# Mutations in a minibinder against a Nocardia death-on-curing toxin

The target was a death-on-curing family toxin from a type II toxin-antitoxin system of Nocardia cyriacigeorgica. Its binding site was largely helical, with nonpolar side chains bordered by arginines and lysines.

Target sequence: MINSVVLGGSAEIRDAGLLAAAATRPDAVLAGQDAYPTIEEKAAAVLHSVVRTRPFVRGNKATGWIACRMMLRCQKKRPSLSTAEAYDLIDELVTVDMSVAELVAAMKITDG

Starting binder, 78 residues: MTREDAEEILEEVRKEYEAEGREPNDVELLFRLADLVVDRYGSPGNPFALLIQMQEANPELFDALFDEFFDDDDDDDD

Structure prediction before any mutation:
């Protein structure tokens, strides 16, 4: 059974299907090509999905942000935003029709 | 990553701050913890398995984050 991948001991999962969709979105293929070829785009796609589809009962913004940071960290990258700037960006993501590409640009991702 | 591994890494993070003479807030702890977990275990395609393991080991850090830093804007008006 696959439930261990999205098993929420103390995590409050509202919709396991939406969580699985967010987790697999980075690997999406469109017209024979990766839809999100760079780590920046993959991490942003996860953040975008979690914030917009809300697979958790609570903490979707925070969980999306941490997941995004962890993916970037795997490749020694980080968003160069203060905590306050990150909060504002994610609030904008909720309220404005922002694409994954626009989100990548806004995160100001850097090496380190 | 076992629960014991996750708890040990959090203790390493706390000792880092103690050696620096700093007292971090829970958000700072959680972000640093996440960095070390990734450095040690890596999660190249799916970060959620590691995040769930981290939350199971240290649920109070995640509760603090949700309550104090990135409030979920799911307002229950009721």
């Amino acid at each position: 059974m696959i439930n261990s991948v999205v098993l929420g001991g103390s995590a409050e999962i509202r919709d396991a299907g939406l969580l699985a969709a967010a987790a697999t979105r980075p690997d999406a293929v469109l017209a024979g090509q990766d839809a999100y070829p760079t780590i920046e785009e993959k991490a942003a796609a996860v953040l975008h999905s979690v914030v917009r589809t809300r697979p958790f009962v609570r903490g979707n913004k925070a969980t999306g942000w941490i997941a995004c940071r962890m993916m970037l960290r795997c490749q020694k990258k980080r968003p160069s935003l203060s905590t306050a700037e990150a909060y504002d960006l994610i609030d904008e993501l909720v309220t404005v029709d922002m694409s994954v590409a626009e989100l990548v640009a806004a995160m100001k991702i850097t090496d380190g | 990553m076992t629960r014991e591994d996750a708890e040990e890494i959090l203790e390493e993070v706390r000792k880092e701050y103690e050696a620096e003479g700093r007292e971090p807030n829970d958000v700072e702890l959680l972000f640093r913890l996440a960095d070390l977990v990734v450095d040690r275990y890596g999660s190249p395609g799916n970060p959620f398995a590691l995040l769930i393991q981290m939350q199971e080991a240290n649920p109070e850090l995640f509760d603090a984050l949700f309550d104090e830093f990135f409030d979920d804007d799911d307002d229950d008006d009721d």

All structures and outcomes described here were computed, and none was measured. Every mutation was in the binder, and each mutant was built from and compared with the reference, the best design up to that point.

## Mutant 1

Phe69 to Ser shortened a helix 4 residue that only grazed the target's Tyr87. Predicted affinity turned out much lower. Serine still grazed Tyr87, but the binder's Gln55 and Phe66 lost packing against the target's Ala11 and Arg58, respectively. The ring may have helped position its neighbors.

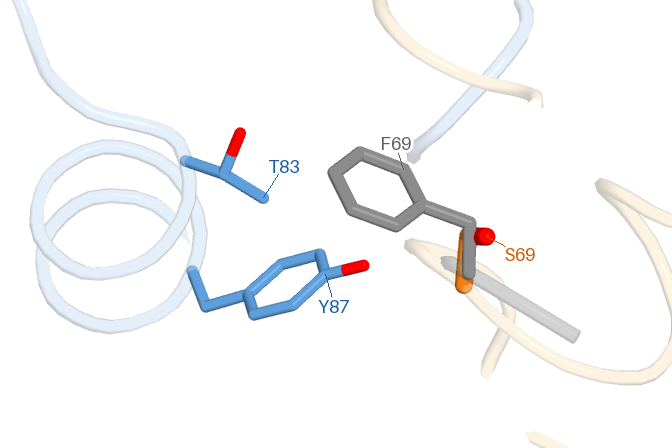
Phe69 to Ser near the target's Thr83 and Tyr87, with the old side chain gray, the new one orange and target residues blue. In every panel, a dashed line is a polar contact in that particular model; only those that persist from model to model count as bonds in the text.

## Mutant 2

Leu51 to Ser, Leu65 to Gln and Phe70 to Tyr were combined. Leu51 in helix 3 had packed against the target's Ile66, Ala67 and Met70, and Leu65 in helix 4 against Ala62 and Ile66; Phe70 had no stable partner. The predicted effect on binding was strongly unfavorable.

The binder shifted. Ser51 retained only the target's Ile66, Gln65 lost contact, and Tyr70 brushed its Asp91. Polar replacements probably covered this hydrophobic surface poorly, although no mutation was isolated.

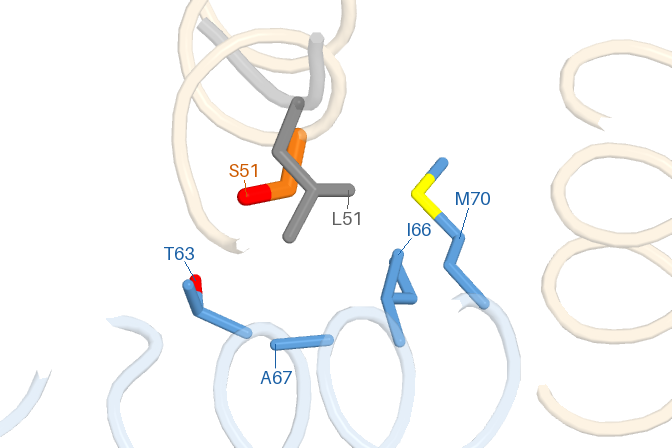
Leu51 to Ser with the target's Thr63, Ile66, Ala67 and Met70.

## Mutant 3

Ala34 to Ser, Asp39 to Thr and Asp63 to Thr altered a contact with the target's Met70 and salt bridges to its Arg73 and Arg58, respectively. Following these mutations, modelled binding was greatly reduced. Ser34 still packed against Met70, but both salt bridges disappeared, making lost charge pairing a plausible cause.

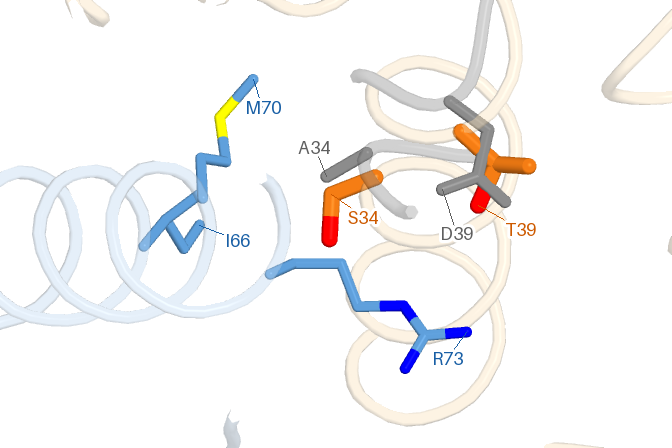
Ala34 to Ser and Asp39 to Thr with the target's Ile66, Met70 and Arg73.

## Mutant 4

This mutant carried Val38 to Ala, Phe48 to Glu and Asp74 to Tyr. Val38 in helix 2 had rested on the target's Met70, Arg73 and Cys74, and Asp74 on its Arg54. Phe48 in helix 3 had occupied a target pocket formed by Leu19, Ala23, Val46, Val50, Phe56 and Ala67.

Predicted binding went down sharply, and no reliable complex emerged. Burying a carboxylate in that pocket would be costly, though the other mutations may have contributed.

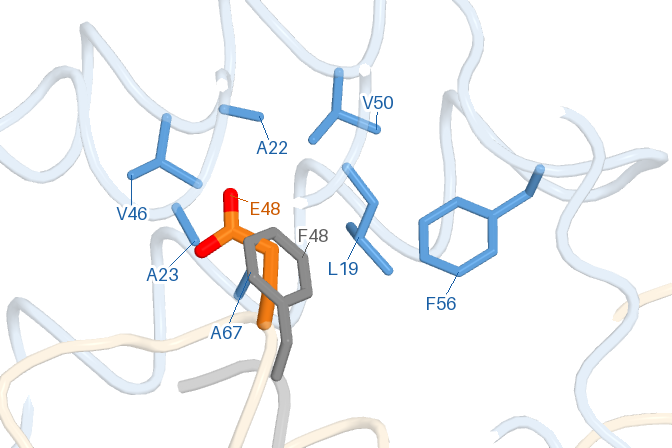
Phe48 to Glu, overlaid on the reference pose, with target residues including Leu19, Val46 and Phe56.

## Mutant 5

Phe48 to Asp changed the same pocket residue, and Ile52 to Thr changed a neighbor that lay against the target's Val6 and Leu7. Interaction was predicted to be heavily disfavored. The binder's placement became uncertain, plausibly because both mutations brought polar groups to nonpolar surfaces.

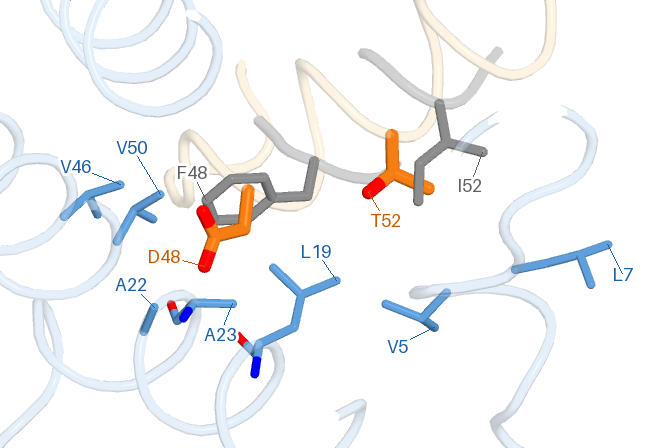
Phe48 to Asp and Ile52 to Thr, overlaid on the reference pose, with target residues including Leu7, Leu19 and Val46.

## Mutant 6

Asp39 to His replaced the helix 2 carboxylate paired with the target's Arg73. Compared with the reference, the mutant showed a large loss of predicted affinity and had no well-defined pose. Histidine, like threonine earlier, lacked a negative charge, suggesting that this salt bridge mattered.

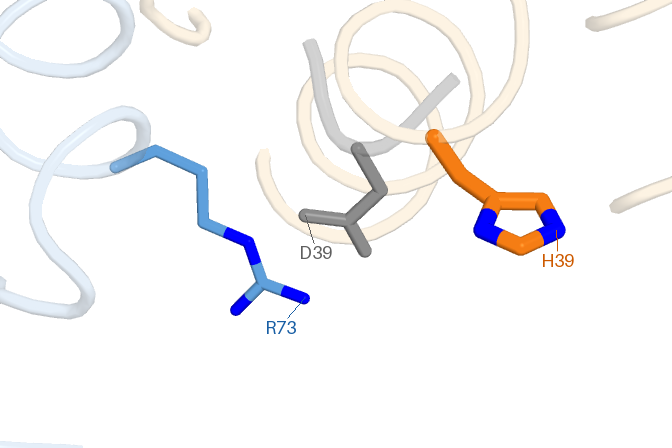
Asp39 to His, overlaid on the reference pose, with the target's Arg73.

## Mutant 7

Asp35 to Gln, Phe48 to Met and Asp63 to Tyr were made together. The aspartates had formed salt bridges with the target's Arg69 and Arg58, respectively, and Phe48 had filled the pocket. Computed affinity turned out far lower, without a dependable pose. Methionine preserved hydrophobicity, but its effect could not be separated from the loss of the charges.

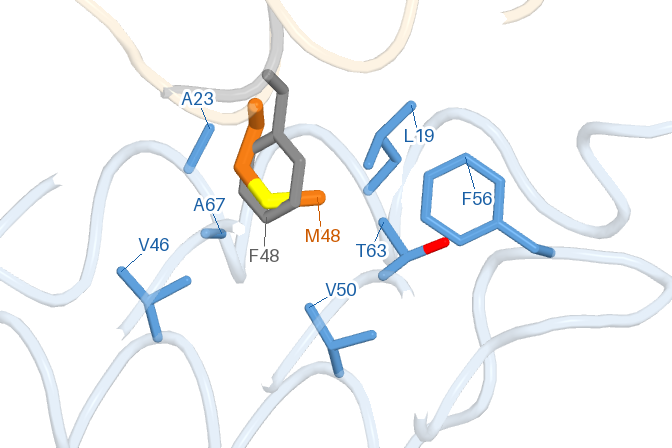
Phe48 to Met with target residues including Leu19, Val50 and Phe56.

## Mutant 8

Phe48 to Gln, alone, replaced the pocket's aromatic ring with a neutral amide. The predicted effect was highly unfavorable, and the binder could not be placed reliably. Even uncharged polarity appeared unsuitable here, probably because the pocket offered little to satisfy an amide's hydrogen bonds.

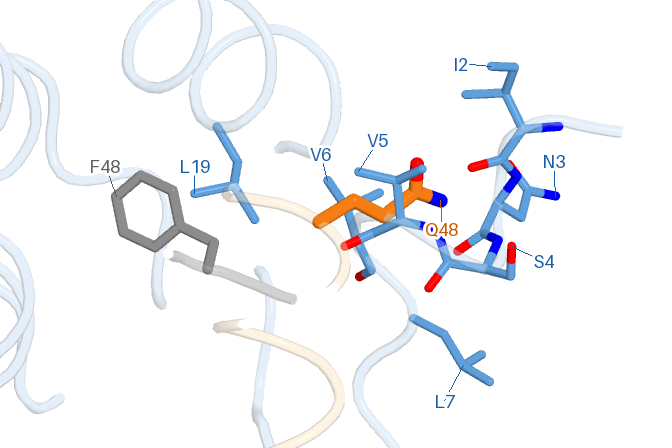
Phe48 to Gln, overlaid on the reference pose, with target residues including Val6, Leu7 and Leu19.

## Mutant 9

The mutations were Arg32 to Asn, Asp35 to Gln and Asp72 to Ile. Arg32 had sat near the target's like-charged Arg73, Asp35 had paired with its Arg69, and Asp72 in the tail had skimmed its Arg58. Modelled binding was greatly reduced.

In a shifted pose, Asn32 and Gln35 hydrogen-bonded to the target's Arg73, while Ile72 packed against its Lys61, Tyr87 and Ile90. These gains apparently did not offset disrupted helix 2 packing on the target's Trp65 and Ile66.

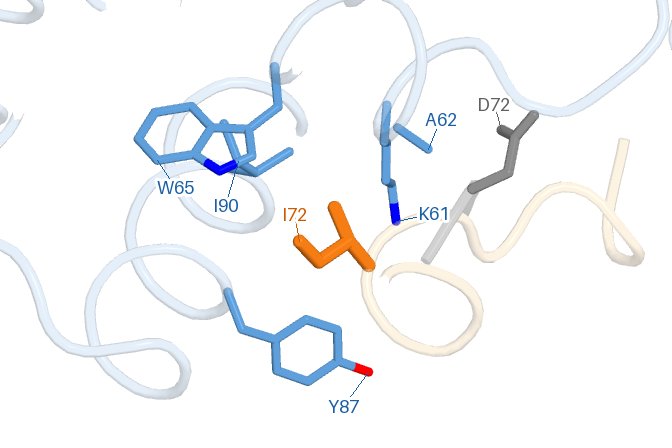
Asp72 to Ile, with the old binder overlaid on the new pose, near target residues including Lys61, Tyr87 and Ile90.

## Mutant 10

Asp35 to Arg reversed a charge beside the target's Arg69 and Arg73, while Gly45 to Ala changed a loop residue with no lasting contact. Predicted binding fell steeply, leaving no trustworthy pose. Repulsion between arginines, restriction of the loop, or both could have been responsible.

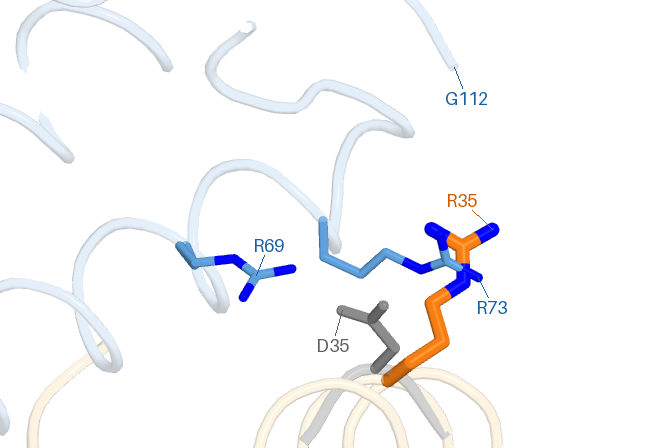
Asp35 to Arg, overlaid on the reference pose, with the target's Arg69, Arg73 and Gly112.

## Mutant 11

Val38 to Arg enlarged the residue resting on the target's Met70, Arg73 and Cys74; Phe70 to Met changed one without a stable partner. Interaction was expected to be strongly disfavored, and the pose was unresolved. A long cation probably fitted badly beside the target's Arg73, though it was not tested alone.

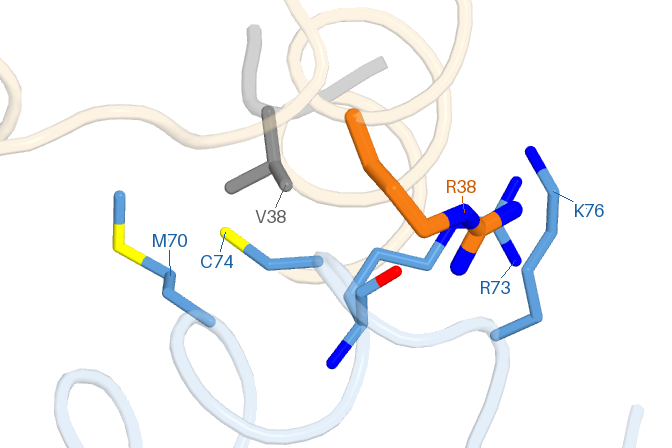
Val38 to Arg, overlaid on the reference pose, with the target's Met70, Arg73, Cys74 and Lys76.

## Mutant 12

Asn46 to Met and Asp71 to Ser changed loop residues that lightly touched the target's Ala23 and Lys61, respectively. The mutant showed a large loss of predicted affinity and no reliable placement. Such marginal contacts did not explain the result.

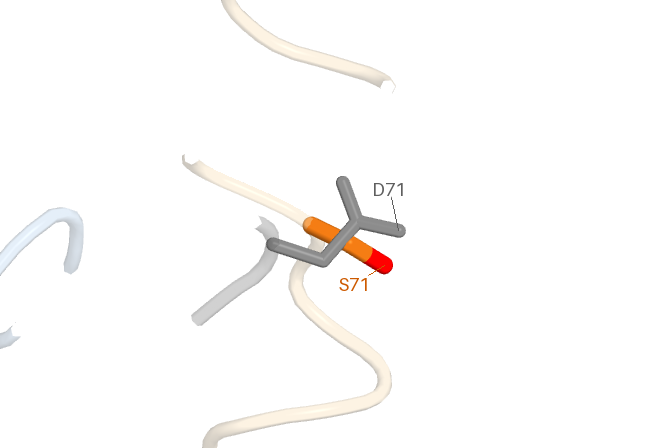
Close-up of Asp71 to Ser, with no target residue near enough to draw.

## Mutant 13

Leu65 to Glu and Asp73 to Thr replaced a residue packed on the target's Ala62 and Ile66 and another salt-bridged to its Lys61. Predicted affinity turned out lower. Neither replacement held a contact, and the binder's Phe66 left the target's Arg58 and Gly59. Like glutamine earlier, glutamate seemed a poor match for leucine's nonpolar patch, although the lost salt bridge may also have counted.

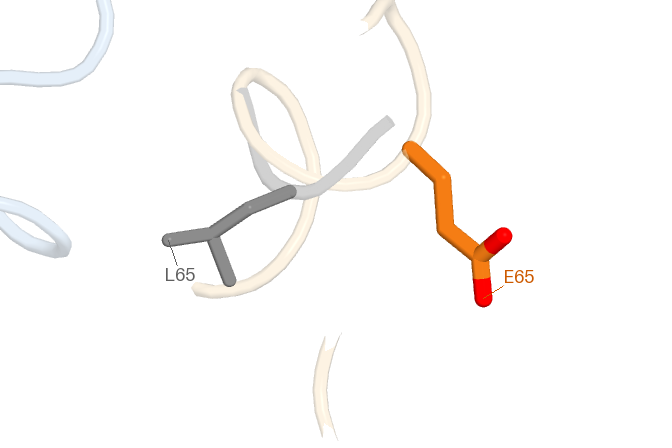
Leu65 to Glu, with the old binder overlaid on the new pose and no target residue near enough to draw.

## Mutant 14

Asp63 to Glu lengthened the helix 4 side chain paired with the target's Arg58. The predicted effect on binding was favorable, and this mutant became the reference. The salt bridge persisted, while that between the binder's Asp35 and the target's Arg69 disappeared. Glutamate's longer reach or greater helix propensity may have helped; the contacts alone did not explain the gain.

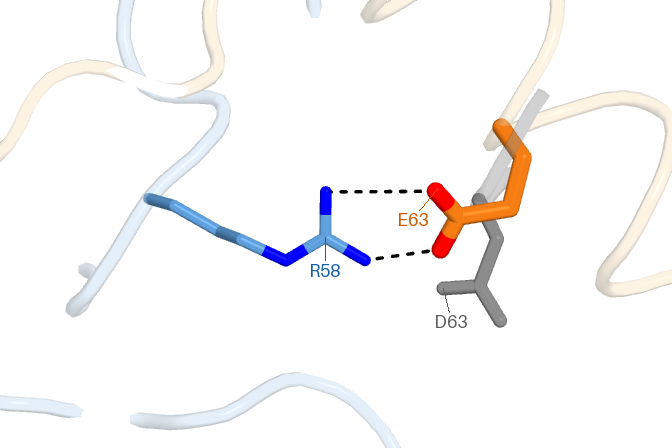
Asp63 to Glu with the target's Arg58.

## Mutant 15

Ala34 to Thr, Phe66 to Ala and Asp74 to Ser came together. In the reference, Ala34 packed against the target's Ile66 and Met70, Phe66 lay on its Arg58, Gly59 and Ala62, and Asp74 had no steady partner. Modelled binding was enhanced, and all three were carried forward.

Thr34 and Ala66 made only light contact, but the binder's Pro47 and Phe62 gained packing on the target's Met70 and Ile66, respectively. Other packing was lost, including that of the binder's Met54. The helices may have settled more favorably, though no single mutation could be credited.

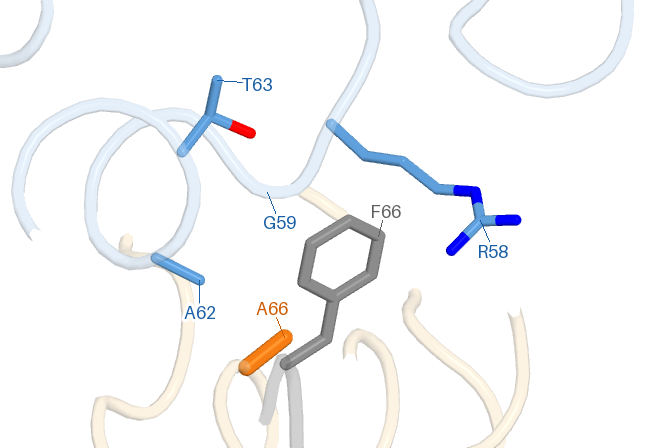
Phe66 to Ala with the target's Arg58, Gly59, Ala62 and Thr63.

## Mutant 16

This mutant combined Phe31 to Leu, Pro47 to Ile and Asp71 to Glu. Phe31 in helix 2 had covered the target's Trp65, Ile66 and Arg69, and Pro47 in helix 3 its Ala67, Met70 and Met71. Asp71 had hydrogen-bonded to the backbone of the target's Asn60.

Predicted binding dropped sharply, with no dependable pose. Leucine and isoleucine were both nonpolar, but may have lacked the shapes of the rings they replaced.

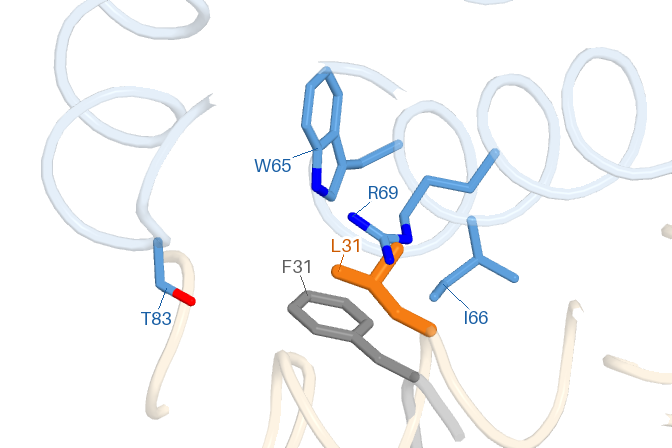
Phe31 to Leu, overlaid on the reference pose, with the target's Trp65, Ile66, Arg69 and Thr83.

## Mutant 17

Gly45 to Val added a branched side chain where the loop before helix 3 grazed the target's Met71. Interaction was predicted to be strongly disfavored. Valine merely brushed the target's Ala23, and the binder's Ile52 lost its packing on the target's Ala11. Together with the earlier alanine mutant, this suggested that the loop needed glycine's backbone freedom.

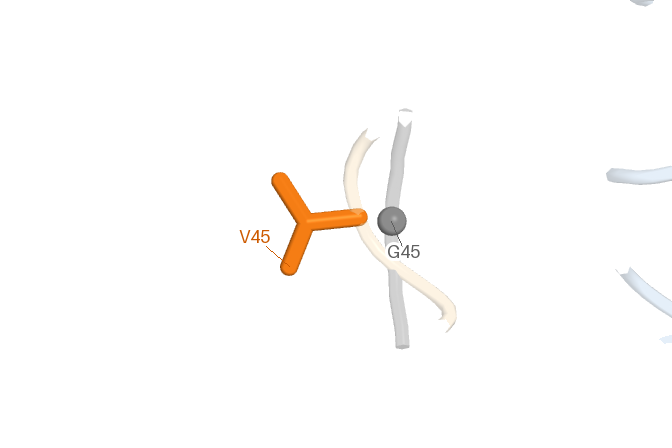
Close-up of Gly45 to Val, with no target residue near enough to draw.

## Mutant 18

Pro47 to Ile was combined with Phe62 to Trp and Asp72 to Gly. Pro47 had packed on the target's Ala67, Met70 and Met71, and Phe62 on its Ile66; Asp72 had no stable contact. The mutant showed a large loss of computed affinity, and its pose was uncertain. Both mutants containing Ile47 had now fared badly, suggesting, without proving, that proline's compact rigidity mattered.

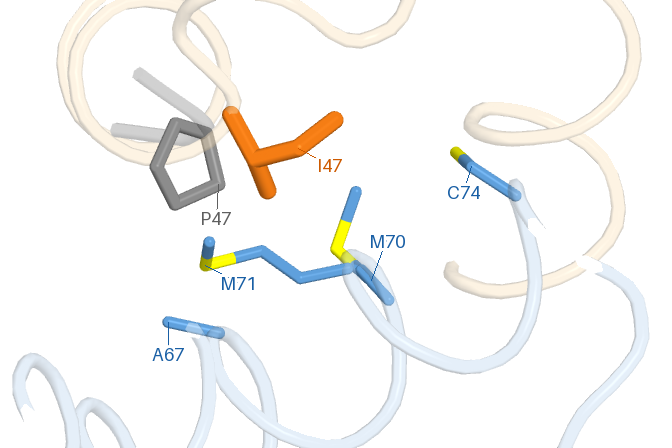
Pro47 to Ile with the target's Ala67, Met70, Met71 and Cys74.

## Mutant 19

Asp71 to Glu and Asp78 to Asn altered the tail, where Asp71 hydrogen-bonded to the backbone of the target's Asn60 and Asp78 had no steady partner. Predicted affinity turned out higher, and both mutations were kept.

Glu71 packed against the target's Gly59 and Lys61 and hydrogen-bonded to the backbone of Asn60, Lys61 and Ala62, while Asn78 remained free. The longer carboxylate probably reached the backbone amides better, although it was not isolated. The loss in mutant 16 therefore more likely arose from its other mutations.

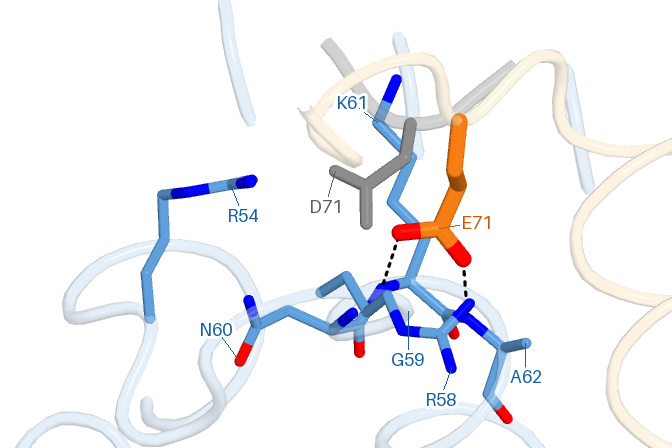
Asp71 to Glu with target residues including Gly59, Asn60, Lys61 and Ala62.

## The final design

Mutant 19 was the best overall, with a confidently modelled interface and predicted binding far better than that of the starting binder. It carried Ala34 to Thr, Asp63 to Glu, Phe66 to Ala, Asp71 to Glu, Asp74 to Ser and Asp78 to Asn.

Final binder: MTREDAEEILEEVRKEYEAEGREPNDVELLFRLTDLVVDRYGSPGNPFALLIQMQEANPELFEALADEFFEDDSDDDN

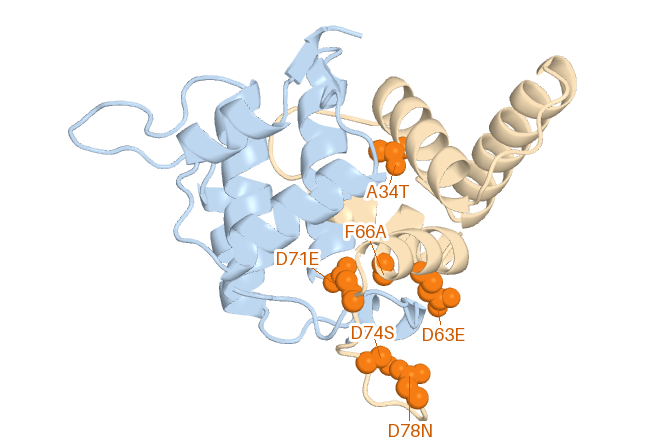
The final complex, with the target pale blue, the binder pale orange and side chains that differ from the start as orange spheres.

## What the predictions favored

The predictions favored a hydrophobic center, with the binder's Phe48 in the pocket around the target's Leu19, Val46 and Phe56. The binder's Phe31, Val38, Pro47, Leu51 and Leu65 covered the target helix bearing Ile66 and Met70, although these were changed only in combination. They also favored keeping the binder's Phe69, which finally packed against target residues including Trp65, Tyr87 and Ile90.

At the edges, they favored acidic binder residues: Asp39 facing the target's Arg73 and Lys76, and probably Glu71 against the backbone of its residues 60 to 62. Glutamate was preferred at binder position 63, although its salt bridge was not evident in the final complex.

The changes to avoid were polar or charged replacements in the hydrophobic center, positive charges near the target's arginines, loss of the binder's Asp39 charge, and side chains added at its Gly45.